# Replacements in an antibody Fv against a bacterial DUF3168 domain-containing protein

Target sequence: MVNSIKQAIADKLVELYPLSTVYDENVPQNFKMPSFLISLINQDYEKRINQKYKSCVSFNIDYFSGQSTAKINLDCLNVQLDLFRAFDLIGSYRVLNKQAKITDKVLHFTFDINYSEMIPETGIVMKSQTTNTKL

Starting Fv, with VH and VL each numbered sequentially: VH: QITLKESGPTLVKPTQTLTLTCTFSGFSESLDDIFESWIRQPPGKALEWLALINDDGRTANNPSLKSRLTVTKDTSKNQVVLTMTNMDPVDTATYYCARSTQQAFFDYWGQGTLVTVSS VL: DIQMTQSPSSLSTSVGDRVTITCRASQGIRFYLAWYQQKPGKAPKLLIYEADELASGVASRFSGSGSGTDFTFTISSLQPEDVATYFCQQIIAGSLTFGQGTKLEIK

This is the structural model for those sequences.
Amino acid sequence: MVNSIKQAIADKLVELYPLSTVYDENVPQNFKMPSFLISLINQDYEKRINQKYKSCVSFNIDYFSGQSTAKINLDCLNVQLDLFRAFDLIGSYRVLNKQAKITDKVLHFTFDINYSEMIPETGIVMKSQTTNTKL
Amino acid sequence: QITLKESGPTLVKPTQTLTLTCTFSGFSESLDDIFESWIRQPPGKALEWLALINDDGRTANNPSLKSRLTVTKDTSKNQVVLTMTNMDPVDTATYYCARSTQQAFFDYWGQGTLVTVSS
Amino acid sequence: DIQMTQSPSSLSTSVGDRVTITCRASQGIRFYLAWYQQKPGKAPKLLIYEADELASGVASRFSGSGSGTDFTFTISSLQPEDVATYFCQQIIAGSLTFGQGTKLEIK
Repeated sequence: MVNSIKQAIADKLVELYPLSTVYDENVPQNFKMPSFLISLINQDYEKRINQKYKSCVSFNIDYFSGQSTAKINLDCLNVQLDLFRAFDLIGSYRVLNKQAKITDKVLHFTFDINYSEMIPETGIVMKSQTTNTKL
Repeated sequence: QITLKESGPTLVKPTQTLTLTCTFSGFSESLDDIFESWIRQPPGKALEWLALINDDGRTANNPSLKSRLTVTKDTSKNQVVLTMTNMDPVDTATYYCARSTQQAFFDYWGQGTLVTVSS
Repeated sequence: DIQMTQSPSSLSTSVGDRVTITCRASQGIRFYLAWYQQKPGKAPKLLIYEADELASGVASRFSGSGSGTDFTFTISSLQPEDVATYFCQQIIAGSLTFGQGTKLEIK
């Protein structure tokens, strides 16, 4: 489930950076730094055999440095390296296709997660997946 | 006007549990927006970081002590609480609470409270 | 698990002198280092963060430099009110450790 994966991403970020705020999809008006913003980029979702579903989800993590202006880009490079080294597994999920770019003093770190799930035939699951609320 | 104040017992017996409270005042922010750490200093020795509670209530503990430490928030009282189990005379120290801001490590400190662990 | 070693452990010098204190990390900590001043019976006060950035309201005679493993704290001209113990502190990947301190006195 996408929400459980987002929670696992957030938990890992807090473990690595206990002094950083972690936002999920939306930032408040009182935006804090240093901070991470987790957002879903894309999801592919398909039904397989025996009520098994497979999904590839792509996530973006934006990092906003709280360092002084002279140190922001260097801090972003340091965080980029830390994320590349630490993001092999998120909970039990393998992280794939890690990429990073620093643009306008913001680190953008993207990756993919593949997962499978077994869902009973009730017709509820696809509506739940496609109607994800503002988390 | 921004202050942090530690409160709790000044004398604890070995094996007892220490409970210390940090009370925040003069802050415009909610306690849900504040990172807080507990730091101790044994007499004549270096400062030692104990634990952190972040703005969303998640915690990080010093690995050498982490089984002994619990940090919680009580936002209705503007308080952060440290609990440390199985106290020993080597835990005798001044205990500080401290806040971090964006560009500082620990920019606001309480005055500290000396906790003595003895029979 | 990163050890911070300060040198010297104590220092006695004259008003107006330049003071230099060093801090060495057991492994690279990039620029994530702060310096604190602690007067007897008082809580520490932040002086320098990010190795070389002066904290708000701190006198310009204080400065810091260094990166990686070797860091330097300097008082350009010692004043009587600078008598204190000085600590370095690192924070990297959730690790927070302090140096053992340098006690500064006036002759």

All structures and binding outcomes here were predicted from models of the target with the antibody, and none was measured.

## VL CDR2 and VH CDR3

The first mutant carried VL E53S, replacing a glutamate that formed a salt bridge with target Lys71. Predicted affinity increased over the starting design, and this mutant became the parent. Ser53 only grazed the lysine. With VL Glu50 and Asp52 already nearby, another carboxylate may have cost more in repulsion and lost hydration than its salt bridge returned.

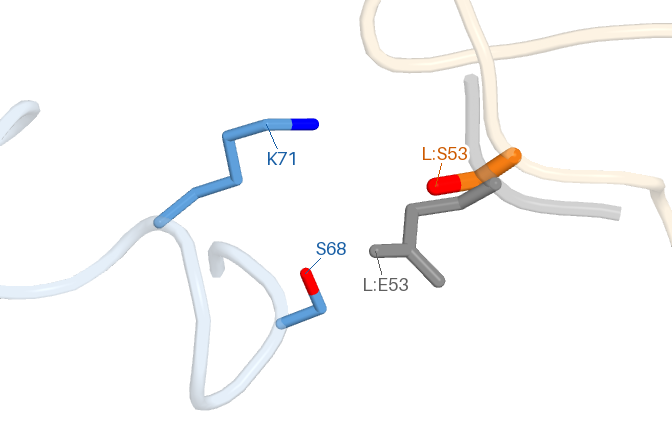
VL E53S beside target Ser68 and Lys71, with the old side chain gray, the new one orange and target residues blue. Here and below, any dashes link polar atoms that lie close in one sampled model; the text counts only contacts that most of the models share.

VH Q103S was paired with VL E50S. VH Gln103 had hydrogen-bonded to the backbone of target Gly66 and rested against Gln67, while VL Glu50 lay against target Gln67, Ser68 and Lys71 and hydrogen-bonded to the latter two. The mutant was a poorer predicted binder, so the parent stayed. VH Ser103 merely brushed target Pro34. VL Ser50 bonded to target Gln67 and kept a backbone bond to Lys71, but lost Ser68. The serines were probably too short to preserve the old contacts, though their effects were not separated.

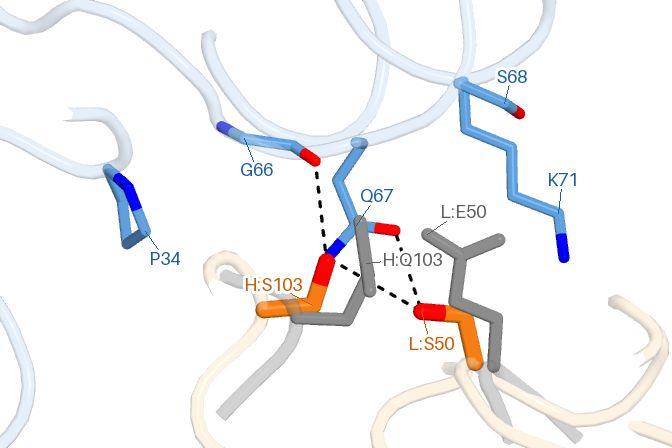
VL E50S and VH Q103S with target Pro34, Gly66, Gln67, Ser68 and Lys71.

VH Q102R replaced a glutamine lying against target Met33 and Gly66. Predicted affinity was about unchanged, and the replacement was not kept. Arg102 contacted target Lys32, Met33 and Pro34 but brought its positive charge close to the lysine. That repulsion, with VH contacts lost at target Pro18, Ser20 and Thr21, may have offset the new packing.

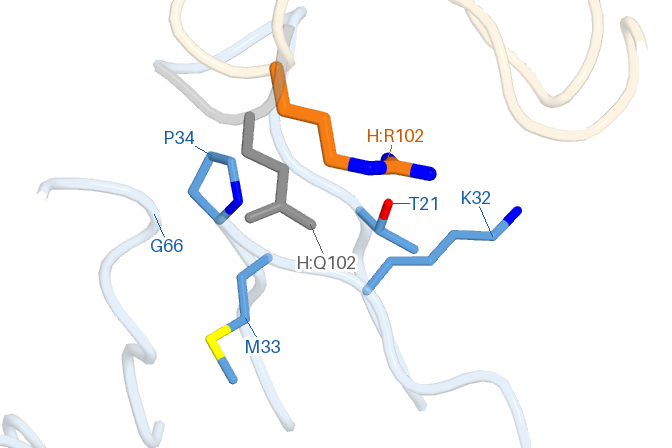
VH Q102R with target Thr21, Lys32, Met33, Pro34 and Gly66.

## VH CDR1 and VL CDR2

VH L31P and D33N came together. Leu31 had no lasting contact with the target, whereas Asp33 lay against target Lys32 in a salt bridge. This mutant was predicted to bind more tightly and became the parent. The pose shifted, and VH Pro31 and Asn33 both made backbone-to-backbone hydrogen bonds with target Met33. Target Thr21 now bonded to VH Asn33 and Asp56 in place of VH Asp55. Proline restricts backbone motion and may have held the loop in a shape suited to this pairing, but neither replacement could be credited alone.

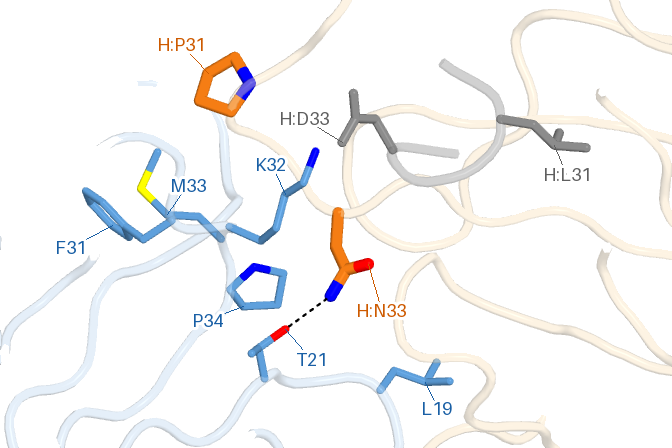
VH L31P and D33N near target Thr21, Lys32, Met33 and Pro34, with the old binder overlaid on the new pose.

The next mutant combined VH S30G with VL E50L. The backbone of VH Ser30 had bonded to target Lys32, and VL Glu50 had hydrogen-bonded to target Ser68 while touching Gln67 and Lys71. Predicted affinity was far lower, and the parent was retained. No reliable pose emerged. Leucine could not supply glutamate's side-chain hydrogen bonds, and glycine may have loosened VH CDR1, so either could have contributed.

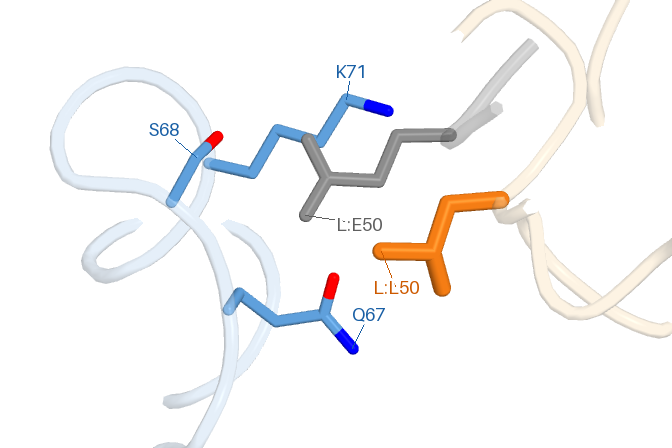
VL E50L with target Gln67, Ser68 and Lys71.

## VL position 53 and the other loops

VL S53D alone replaced the serine that lightly touched target Ser68 and Lys71. Predicted affinity decreased sharply, and serine was kept. The model gave no dependable placement for the antibody. Like the earlier glutamate result, this suggested that negative charge was unwelcome at this point in an already acidic loop.

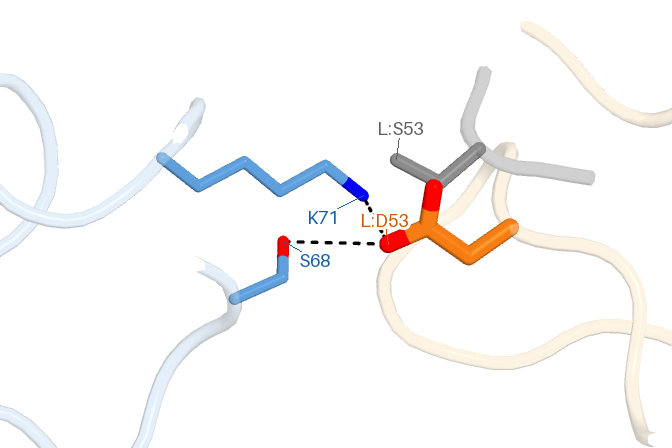
VL S53D with target Ser68 and Lys71.

VL S53D was then joined by VL G94L in CDR3. Ser53 had skimmed target Ser68 and Lys71, and Gly94 had skimmed target Pro18 and Leu19. The pair was predicted to bind much more weakly and was dropped. Its binding geometry was uncertain. Because aspartate alone had caused a large predicted loss, little could be learned about the leucine.

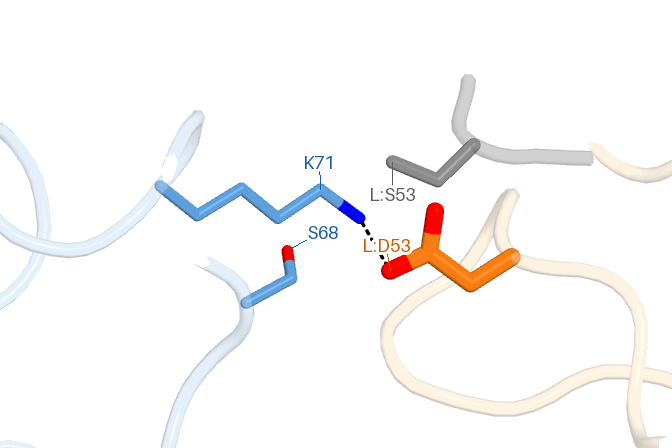
VL S53D in the mutant that also carried VL G94L, beside target Ser68 and Lys71.

Another mutant put VH F105A with VL S53D. Phe105, in VH CDR3, had no persistent target contact, and VL Ser53 sat at the fringe of target Ser68 and Lys71. It was a far poorer predicted binder than the parent. No trustworthy complex was obtained. Removing the ring might have disturbed packing within the antibody, but the aspartate was explanation enough.

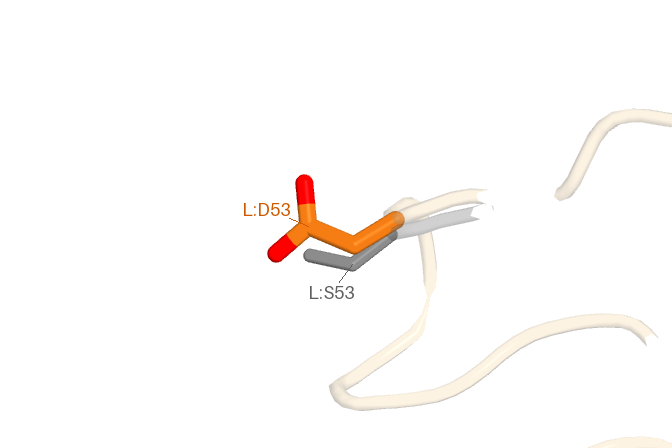
VL S53D, with the old binder superimposed on the new pose.

VH E29P, at a glutamate that just reached target Asn30, was also combined with VL S53D, at the serine near target Ser68 and Lys71. Together they were expected to reduce affinity greatly, and neither was kept. The pose was again unresolved, and any effect of proline could not be told apart from that of aspartate.

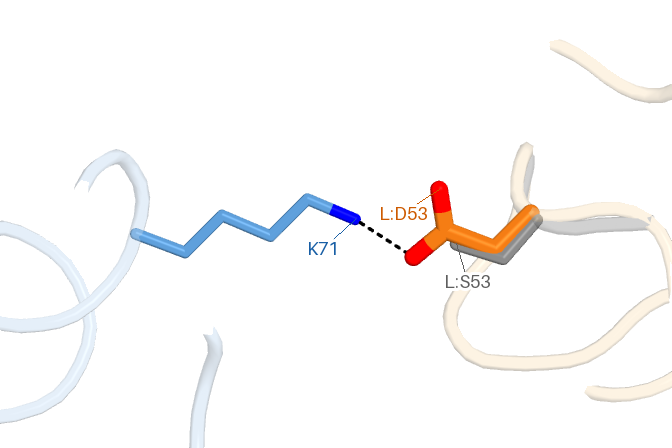
VL S53D near target Lys71, with the old binder laid over the new pose.

## Around target Gln67 and Lys71

VH Q103L accompanied VL E50H. VH Gln103 had touched and hydrogen-bonded to target Gln67, and VL Glu50 had bonded to both the backbone and side chain of target Ser68. Predicted affinity decreased steeply, leaving the parent in place. The model did not settle on a binding mode. Leucine removed a polar amide and histidine changed both charge and shape, which probably suited this polar target loop poorly.

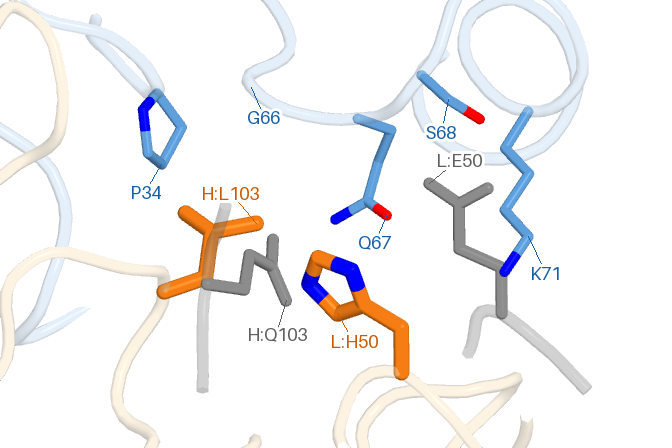
VH Q103L and VL E50H with target Pro34, Gly66, Gln67, Ser68 and Lys71.

VH R58I was tried with VL F31Q. VH Arg58 had leaned on target Val14, and VL Phe31 had nestled among target Gln67, Lys71, Leu74 and Asp75. The mutant had much lower predicted affinity and was set aside. It adopted a different pose, with VH Ile58 against target Asn73, Leu77 and Ile102 and VL Gln31 making no stable contact. Loss of an aromatic anchor was a plausible cause, although it was not tested separately.

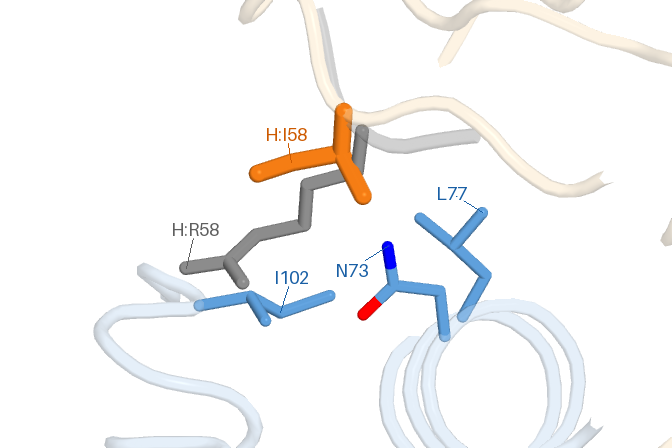
VH R58I with target Asn73, Leu77 and Ile102, the old binder overlaid on the new pose.

## VH CDR2 and CDR1

VH N54F replaced an asparagine in faint contact with target Pro18 and Leu19. This mutant was predicted to bind far more weakly, and the parent stood. No credible pose was found, so there were no contacts to explain the loss.

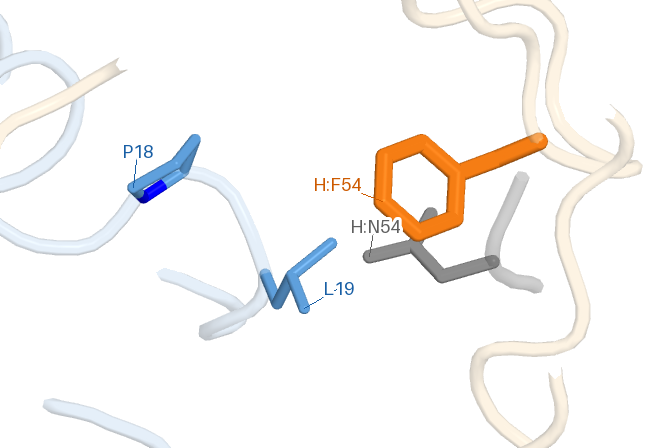
VH N54F with target Pro18 and Leu19.

VH N54F was next combined with VH D32Y. Asp32 had only grazed target Lys32 and Met33, as Asn54 had target Pro18 and Leu19. Predicted affinity was higher, and the double mutant became the parent. VH Tyr32 packed against target Met33 and Gly66, and VH Phe54 against target Leu19, which VH Phe35 no longer touched. VH Asn33 gained contacts with target Met33 and Pro34, and VH Arg58 bonded to the backbone of target Pro18, while VH Asp55 and Asp56 released target Lys32 and Thr21.

Tyr32 was the only difference from the preceding mutant, so it made the difference when Phe54 was present, perhaps by steadying a pose with room for both rings. Whether Phe54 itself added anything remained unknown, since D32Y was never tried alone.

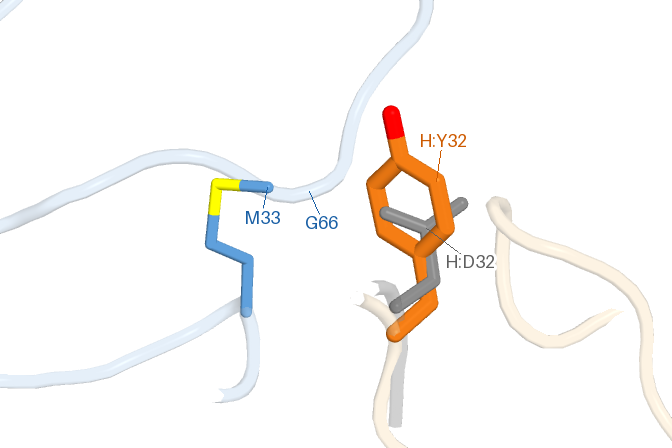
VH D32Y with target Met33 and Gly66.

## VL CDR2 with VH CDR2 and VL CDR3

VH D55E and VL S53D were introduced together. VH Asp55 now lacked a steady target contact, and VL Ser53 just brushed target Lys71. The result was a much poorer predicted binder and was not carried forward. VH Glu55 scarcely reached target Lys32, while VL Asp53 hydrogen-bonded to target Ser68 and formed a salt bridge with Lys71. Despite some gains elsewhere, VL Tyr32 lost its packing against target Gln67 and Asp75. That loss and the crowding of acids may have outweighed the new bonds.

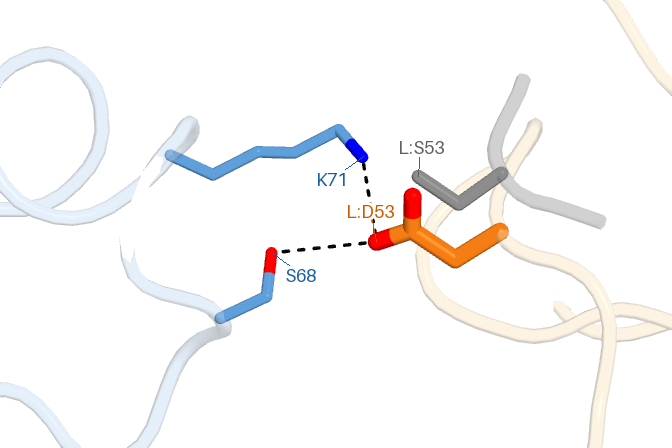
VL S53D in the mutant that also carried VH D55E, beside target Ser68 and Lys71.

VL S53D was paired with VL S95P. Ser53 had lightly touched target Lys71, and Ser95 had no consistent target contact. Predicted affinity was far lower, and the parent was kept. VL Pro95 made no steady contact either. VL Asp53 and Glu50 both formed salt bridges with target Lys71, but VL Tyr32 lost contacts with target Asp75 and Asn78, and VH Leu52 came away from target Leu19. Extra charge pairing again seemed to come at the expense of other contacts.

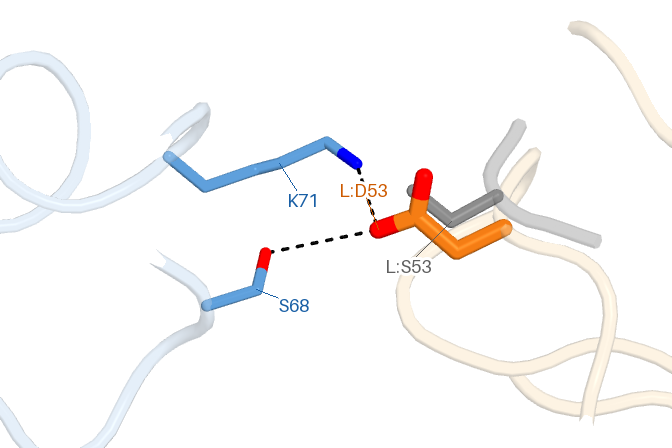
VL S53D in the mutant that also carried VL S95P, beside target Ser68 and Lys71.

## The whole interface

The best design carried VH L31P, D32Y, D33N and N54F with VL E53S, and was predicted to bind far more tightly than the starting Fv.

Final sequence: VH: QITLKESGPTLVKPTQTLTLTCTFSGFSESPYNIFESWIRQPPGKALEWLALIFDDGRTANNPSLKSRLTVTKDTSKNQVVLTMTNMDPVDTATYYCARSTQQAFFDYWGQGTLVTVSS VL: DIQMTQSPSSLSTSVGDRVTITCRASQGIRFYLAWYQQKPGKAPKLLIYEADSLASGVASRFSGSGSGTDFTFTISSLQPEDVATYFCQQIIAGSLTFGQGTKLEIK

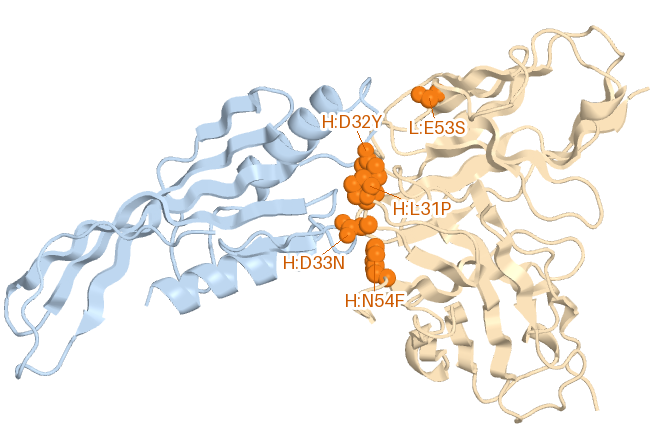
The final complex, with the target pale blue, the binder pale orange and side chains that differ from the start as orange spheres.

In VH, the predictions favored backbone pairing with target Met33 through Pro31 and Asn33, with aromatic Tyr32 alongside. Target Leu19 was covered by hydrophobic VH Leu52, VH Phe54 and VL Ile91, although Phe54 was favored only together with VH Tyr32. VH Arg58 supplied hydrogen bonds to target Pro18, Ser20 and Thr21.

In VL, the favored design kept aromatic Phe31 and Tyr32 against the target surface around Gln67 and Asp75, and Glu50 bonded to target Ser68. VL Arg30 and Asp52 formed salt bridges with target Asp82 and Lys71, respectively, while position 53 did best as a small, neutral serine.

The predictions argued against an acid at VL 53, even one that formed a salt bridge. They also disfavored every mutant that replaced VL Glu50, VL Phe31 or VH Gln103, though those positions were changed only in pairs.